# Substitutions in a minibinder against Cgi121

The target is Cgi121 from Methanogenium, a subunit of the tRNA-modifying KEOPS complex.

Target sequence: MNNVAGPLMPTHAILFANAEISDIQEFLSAVHATADRIDAHIICINADRVAGRLHLDAALAHACRTWFTDKNPVARSFEMELLLWVAASRQTSVAAKFGAQKGKMPLWVVIVPAVENAADEIARIPGITLPPAPPAGTEPICAEKRSRLMQDFSITETELATIGTQRLPELIAERVALSAVYR

The starting design is a 65-residue minibinder: PRYYRRRRREDEEEDEELDREFDELFDEMPGGDRDGDGSYDDDFIRRYTELLERIEEREKRKARR

In silico complex, binder last:
Amino acid sequence: MNNVAGPLMPTHAILFANAEISDIQEFLSAVHATADRIDAHIICINADRVAGRLHLDAALAHACRTWFTDKNPVARSFEMELLLWVAASRQTSVAAKFGAQKGKMPLWVVIVPAVENAADEIARIPGITLPPAPPAGTEPICAEKRSRLMQDFSITETELATIGTQRLPELIAERVALSAVYR
Amino acid sequence: PRYYRRRRREDEEEDEELDREFDELFDEMPGGDRDGDGSYDDDFIRRYTELLERIEEREKRKARR
């Protein structure tokens, strides 16, 4: 294999973007056209449903392992495989809720492999704005987002009280890892 | 009539069918065979976005409960 080191553990980039999506079909078509043009996968993930970079990085590591290393993904595309891991679910309808949708939302944009000038290409997608000072993805999670995450991942108040609210990202990353067992 | 009970049952059946349609769509992805990555051509994207709209309606219905 002339690319064993590369495909087994590909490079990646993660960008933060604000999106205002008036037509989801046109948006997804533009994302796909961009991905095709730069010869990479591009996955837009609703940052309001992601418990920071700890959650995202864990999901990405698992998706890259099943897709590129073990070659045993559940999904037929890397884009959906990553969304399934982010959602800690085998159900594509559940995972789809973690992707881009019509409306205003912050996005984590994952690019695999890393591509020179990816930020410039992403910024050209209609509805995308790349803020000059993006979040690091390690910020404390506010109460409203915490409640949404608890609902999405079926986390009870008792569970959270036991570990402490600041540890919610770790709990979600654990749920992501555990979803591999039930595959 | 007691349509709220029947309506809730029918909603659950519709939700299950929507989930199956998602699975079928992604199982049928063009180019998603054993040695290739699935393709997001225009027809796939159109069908996917139609299902996303139905997911959005399902979420709105559940939020109203």
């Amino acid at each position: 294999m002339n690319n064993v080191a590369g495909p087994l553990m590909p490079t990646h980039a993660i960008l933060f973007a604000n999106a205002e999506i008036s037509d989801i079909q046109e948006f997804l078509s533009a994302v796909h056209a961009t991905a095709d043009r730069i010869d990479a996968h591009i996955i837009c993930i609703n940052a309001d449903r992601v418990a920071g970079r700890l959650h995202l990085d864990a999901a990405l590591a698992h998706a890259c392992r099943t897709w590129f290393t073990d070659k045993n993904p559940v999904a037929r595309s890397f884009e959906m495989e990553l969304l399934l891991w982010v959602a800690a679910s085998r159900q594509t309808s559940v995972a789809a809720k973690f992707g881009a949708q019509k409306g205003k939302m912050p996005l984590w944009v994952v690019i695999v492999p890393a591509v020179e000038n990816a930020a410039d290409e992403i910024a050209r997608i209609p509805g995308i704005t790349l803020p000059p000072a993006p979040p690091a993805g390690t910020e404390p999670i506010c109460a409203e987002k915490r409640s949404r995450l608890m609902q999405d991942f079926s986390i009870t108040e008792t569970e959270l009280a036991t570990i402490g609210t600041q540890r919610l990202p770790e709990l979600i990353a654990e749920r992501v890892a555990l979803s591999a067992v039930y595959r | 009539p007691r349509y709220y009970r029947r309506r809730r049952r029918e909603d659950e059946e519709e939700d299950e069918e929507l989930d199956r349609e998602f699975d079928e769509l992604f199982d049928e992805m063009p180019g998603g065979d054993r040695d290739g990555d699935g393709s997001y051509d225009d027809d796939f994207i159109r069908r996917y976005t139609e299902l996303l709209e139905r997911i959005e309606e399902r979420e709105k219905r559940k939020a109203r409960r």

The site spans several target helices and adjoining loops. The binder's first helix lies by target Met80 and Gln91 to Ala96, and its second by target Ile24 to Ser29 and Lys97. The loop between them reaches target His32, His41, Trp67 and Arg76 to Glu79. Every structure and every effect on binding described here is computed, with nothing measured.

Substitutions are always in the binder. Each design is compared with the current lead, initially the starting design.

## Methionine 29 to phenylalanine, glycine 32 to leucine

This pair ranks worse than the current lead. Met29 rests against target Arg76 and Ser77, whereas Phe29 finds no lasting partner. Leu32 only grazes target Arg76, to which Gly32 makes a backbone hydrogen bond. The binder shifts, and Asp27 trades its backbone bond to that arginine for a salt bridge. The loop may accommodate these bulkier shapes poorly.

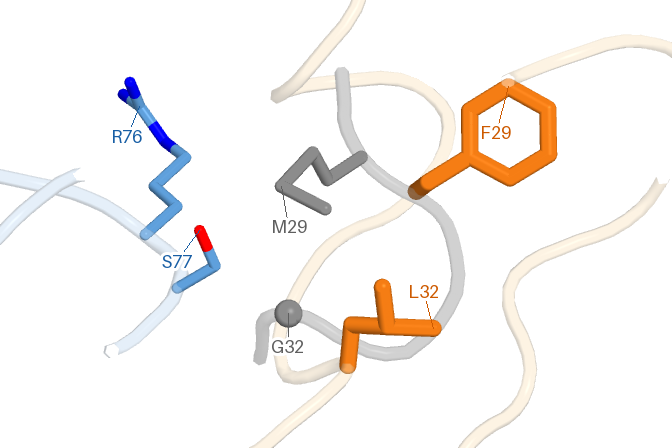
Methionine 29 to phenylalanine and glycine 32 to leucine near target Arg76 and Ser77, with old side chains gray, new ones orange and target residues blue. Each close-up shows one of several predicted models, with close polar atoms joined by dashes; only those that persist from model to model count as bonds in the text.

## Arginine 46 to asparagine

Asparagine here is predicted to destabilize the complex greatly. Arg46, in the second helix, lies against target Gln25, and without it the binder cannot be placed reliably. Arginine's reach or charge may matter, although that modest contact hardly explains so large an effect.

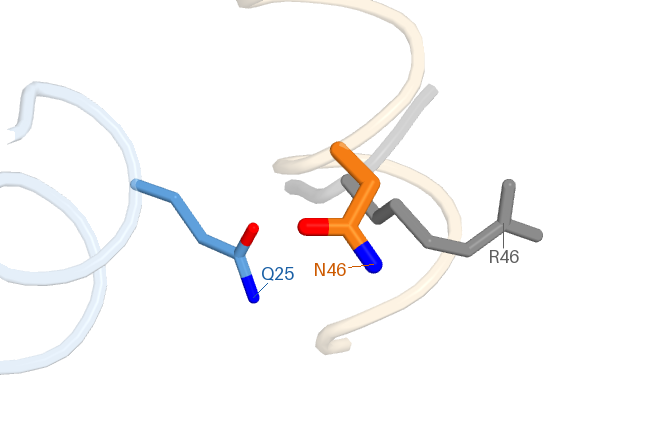
Arginine 46 to asparagine beside target Gln25.

## Methionine 29 to isoleucine, arginine 46 to tyrosine

The design ranks far worse, and its position on the target is uncertain. It replaces the flexible side chains that meet target Arg76, Ser77 and Gln25 with stiffer ones. Both positions have featured in earlier setbacks, and either could be responsible.

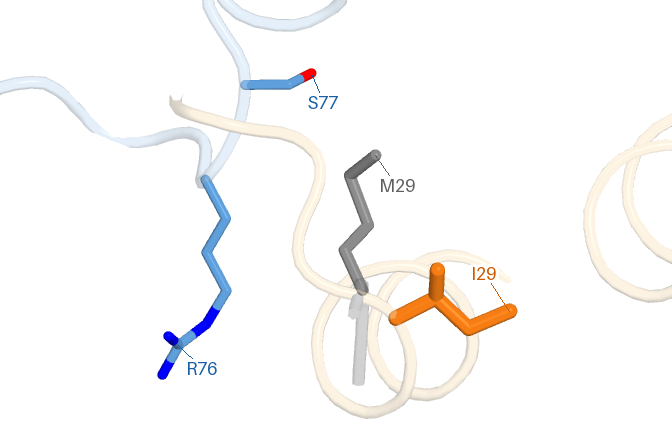
Methionine 29 to isoleucine beside target Arg76 and Ser77.

## Aspartate 37 to glutamate, glutamate 59 to alanine

Together these are predicted to destabilize the complex severely, leaving no dependable binding arrangement. In the lead, Asp37 hydrogen-bonds to target His41 and touches target Trp67, but sits near the like charge of target Glu79. Glutamate keeps that charge on a longer arm, while Ala59 cannot form Glu59's salt bridge with target Lys97. Both could be costly.

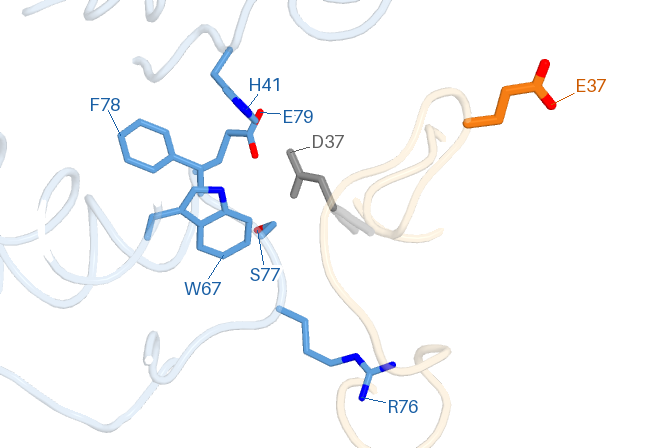
Aspartate 37 to glutamate near target His41, Trp67 and Glu79, with the variant laid onto the earlier design's pose.

## Aspartate 37 to serine

Made alone, this substitution ranks worse. Serine removes the negative charge near target Glu79, but only brushes target Asp39 and His41, giving up aspartate's hydrogen bond and its contact with target Trp67. Neighboring Gly38 also loses its backbone hydrogen bond with target Arg76. In this setting, the lost anchoring seems to outweigh any relief from repulsion.

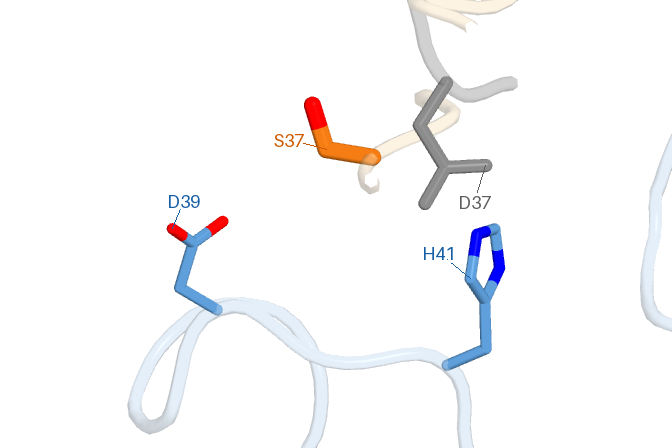
Aspartate 37 to serine near target Asp39 and His41, with the old binder laid onto the new pose.

## Threonine 49 to alanine

Alanine is predicted to stabilize the complex, and this design becomes the current lead. Ala49 meets target Ile24 and Gln25 just as threonine does. Glu53 now reaches target Ile24, while Ile45 loses touch with target Gln25 and Tyr48 with target Ala96. Alanine is smaller and favors helices more than threonine, so it may help the second helix settle against this surface.

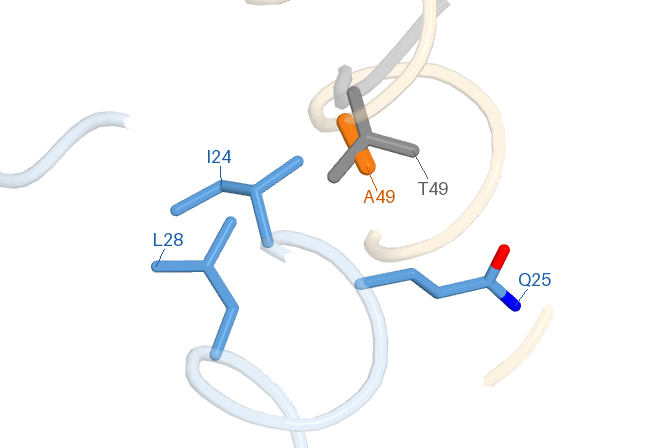
Threonine 49 to alanine beside target Ile24, Gln25 and Leu28.

## Tyrosine 40 to methionine

The methionine design ranks below the new lead. Tyr40 lies among target His32, Ser77 and Glu79 and hydrogen-bonds to the serine, whereas Met40 engages only the histidine. Asp27 and Gly38 also lose their backbone bonds with target Arg76, and Asp37 leaves target Trp67. Tyrosine's rigid ring and hydroxyl appear to brace the whole loop.

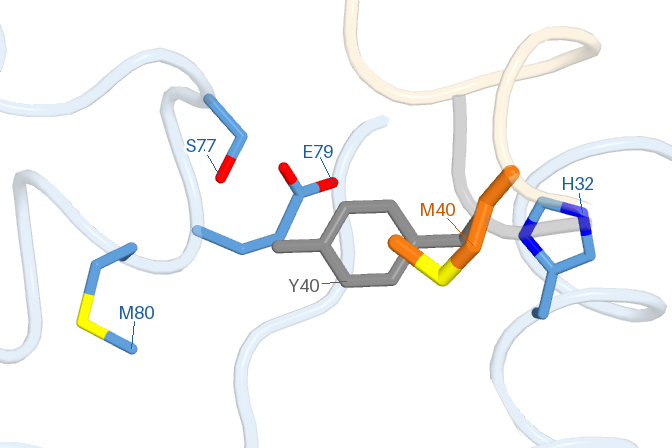
Tyrosine 40 to methionine among target His32, Ser77, Glu79 and Met80.

## Glycine 38 to phenylalanine, glutamate 59 to arginine

The predicted effect is destabilizing. Phe38 gains contact with target His41 and Glu79, but glycine's backbone bond with target Arg76 disappears, as does Asp37's contact with target Trp67. Arg59 has no steady partner, plausibly because its positive charge cannot pair with target Lys97 as glutamate's does. The added ring apparently does not make up for these losses.

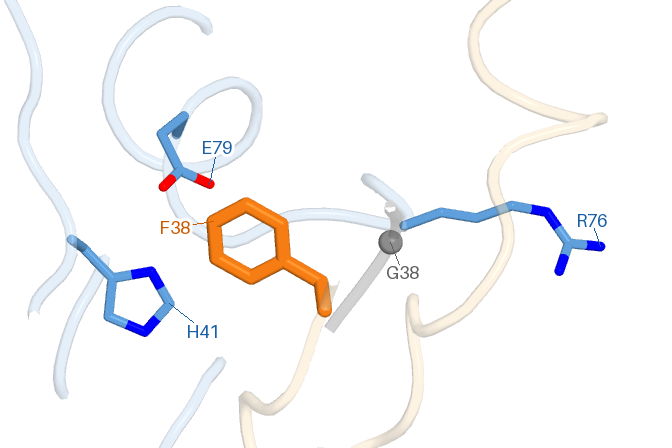
Glycine 38 to phenylalanine near target His41, Arg76 and Glu79.

## Aspartate 33 to phenylalanine, glutamate 53 to tyrosine

This design ranks worse. Asp33 has no regular target partner, while Phe33 touches target Glu79 and makes a backbone hydrogen bond to target His32. Tyr53 loses glutamate's contact with target Ile24. The binder also moves: Arg34 gains a salt bridge with target Asp39, but Asp23 and Asp27 lose hydrogen bonds to target Thr92 and Arg76, respectively. The new contacts may come at the expense of the overall fit.

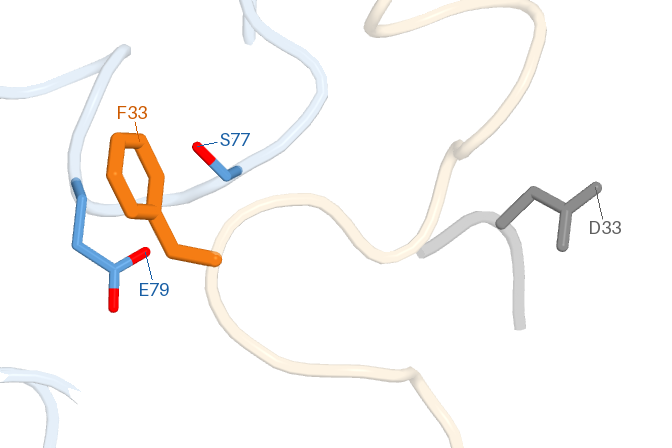
Aspartate 33 to phenylalanine near target Ser77 and Glu79, with the old binder laid onto the new pose.

## Glycine 38 to lysine, alanine 49 to leucine

A large destabilization is predicted, and no convincing placement emerges. Lysine restricts the backbone where Gly38 bonds to target Arg76 and may bring a positive charge near it. Leucine adds bulk where Ala49 fits against target Ile24 and Gln25. Crowding is plausible at either site, but the pair does not tell them apart.

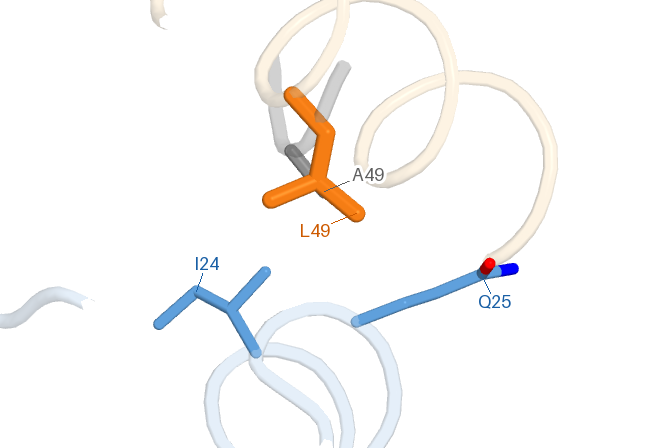
Alanine 49 to leucine beside target Ile24 and Gln25.

## Phenylalanine 26 to isoleucine, glutamate 53 to methionine

These substitutions rank far below the current lead. Phe26 spans target Met80 and Thr92, but the shorter isoleucine reaches only the threonine, and Met53 scarcely meets target Ile24. The loop loosens too, losing Asp37's contact with target Trp67 and the hydrogen bonds from Gly38 to target Arg76 and Tyr40 to target Ser77. The aromatic ring may support this region, though its effect is not isolated.

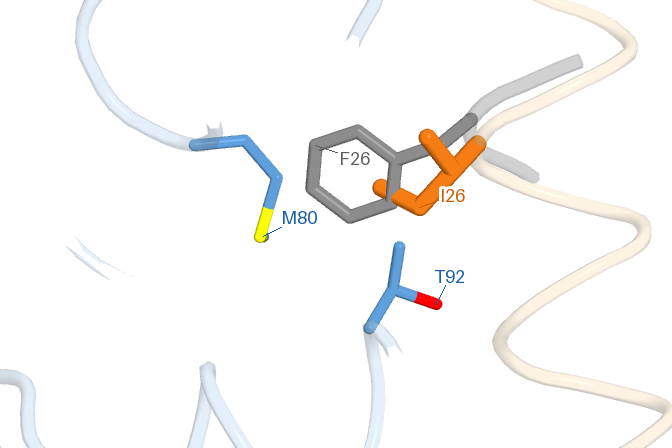
Phenylalanine 26 to isoleucine beside target Met80 and Thr92.

## Phenylalanine 22 to tyrosine, arginine 46 to lysine

The pair ranks far worse and has no trustworthy position on the target. Phe22 nestles against target Thr92, Ser93 and Ala96, where an added hydroxyl might not fit. Lysine keeps Arg46's charge beside target Gln25 but lacks its flat guanidinium group. Either small chemical change could account for the drop.

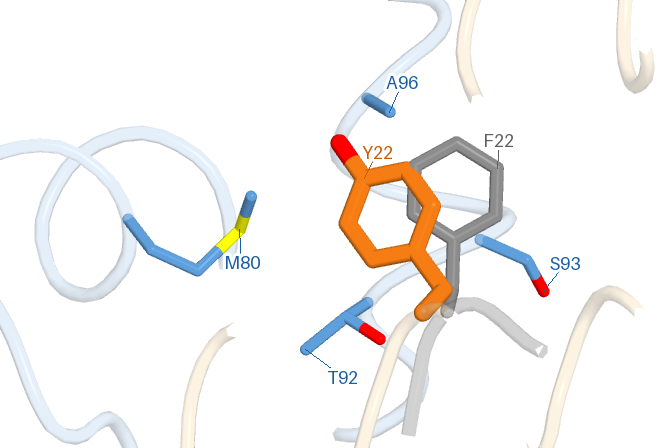
Phenylalanine 22 to tyrosine near target Met80, Thr92, Ser93 and Ala96.

## Tyrosine 48 to arginine, glutamate 53 to arginine

The two arginines are predicted to destabilize the complex sharply, and the binding arrangement is unresolved. Tyr48 and Glu53 lie against target Leu28 and Ile24, respectively. Losing the ring while placing positive charges by these hydrophobic residues probably suits the surface poorly.

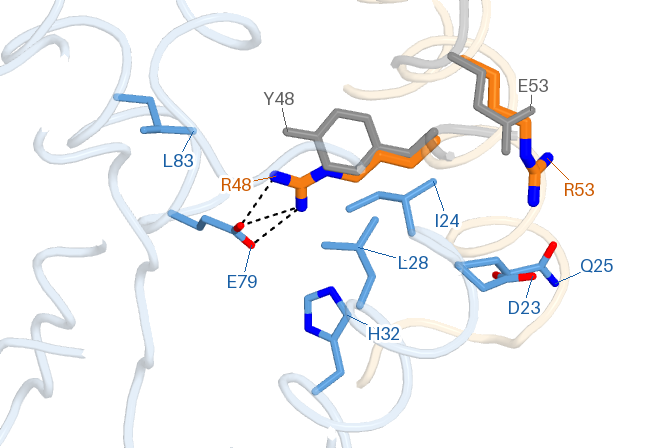
Tyrosine 48 to arginine and glutamate 53 to arginine near target Ile24, Gln25 and Leu28.

## Tyrosine 48 to tryptophan

Tryptophan ranks worse than tyrosine, although it keeps the contact with target Leu28. Tyr40 gains a hydrogen bond to target Glu79, while Gly38 loses its backbone bond with target Arg76. The larger ring may nudge the loop out of place without reaching any additional target residue.

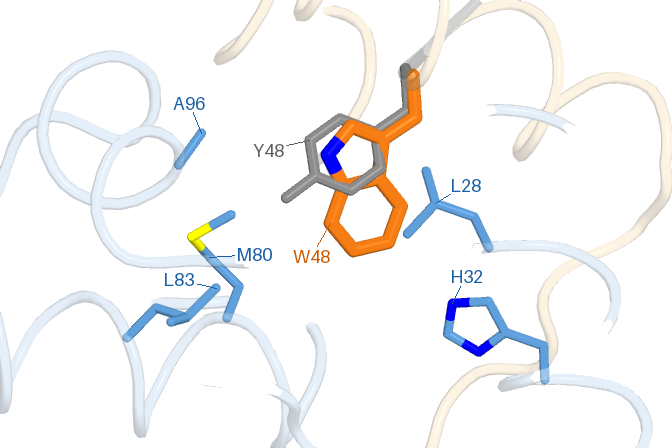
Tyrosine 48 to tryptophan near target Leu28, His32, Met80, Leu83 and Ala96.

## Aspartate 19 to glutamate, glutamate 56 to glutamine

This design ranks better and takes over as the current lead, retaining Ala49. Glu19 rests against target Gln91 in place of aspartate's hydrogen bond to target Ser93. Where Glu56 only skims target Lys102, Gln56 hydrogen-bonds to that residue's backbone and lies against target Gln101. An amide can donate a hydrogen bond where a carboxylate cannot, which may explain the gain, though Glu19 could also contribute.

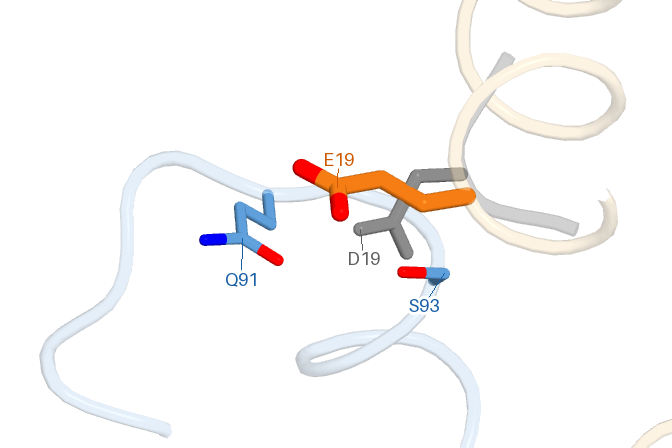
Aspartate 19 to glutamate beside target Gln91 and Ser93.

## Proline 30 to alanine, aspartate 37 to serine

The pair is predicted to stabilize the complex, and both substitutions join the lead. Neither Pro30 nor Ala30 makes sustained target contact. Ser37 keeps the contact with target Trp67, hydrogen-bonds to the backbone of target Phe78 and removes a negative charge near target Glu79. Arg34 now touches target Asp39, although Asp33 approaches the like charges of target Asp36 and Glu79.

Serine alone ranks worse in the starting design, so its value appears to depend on context. Removing proline may free the loop to position it, but the substitutions already carried forward could also matter.

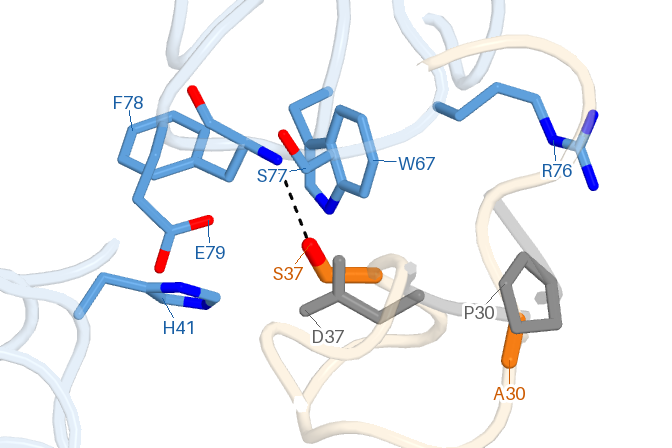
Aspartate 37 to serine and proline 30 to alanine, with target Trp67, Arg76, Phe78 and Glu79.

## The resulting design and what the predictions favor

The best design overall carries Glu19, Ala30, Ser37, Ala49 and Gln56. It ranks far better than the start, and its interface is predicted with confidence.

Final sequence: PRYYRRRRREDEEEDEELEREFDELFDEMAGGDRDGSGSYDDDFIRRYAELLERIQEREKRKARR

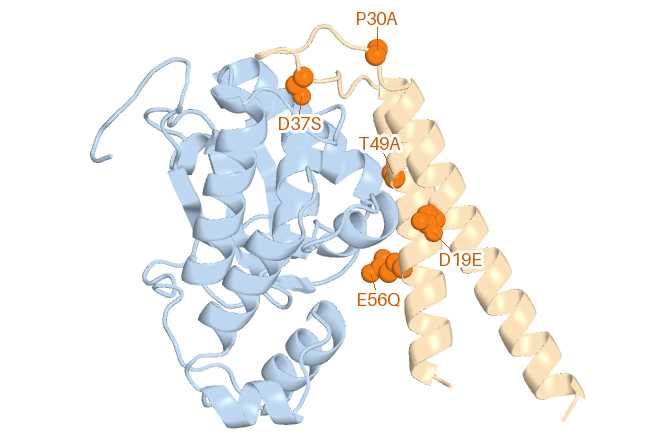
The whole final complex, with the target pale blue, the binder pale orange and side chains that differ from the start as orange spheres.

On the first helix, the predictions favor keeping Phe22 and Phe26 over target Met80, Thr92, Ser93 and Ala96, with Glu19 beside target Gln91. That evidence comes entirely from paired substitutions.

On the second helix, they favor Arg46 by target Gln25, tyrosine at 48 against target Leu28, and a small residue at 49 facing target Ile24 and Gln25. Single substitutions support all three. Paired ones suggest an amide at 56 for the backbone of target Lys102 and an acid at 59 for target Lys97.

In the loop, they favor Tyr40 among target His32, Ser77 and Glu79, with flexible Met29 and Gly38 along target Arg76. Serine at 37 is favored only in the later setting that includes Ala30.

The changes to avoid are added bulk at the loop glycines or position 49, positive charge against the hydrophobic patch at target Ile24 and Leu28, and anything that disturbs Gly38's backbone bond with target Arg76. Several lower-ranking designs lose that bond, even when their substitutions lie elsewhere.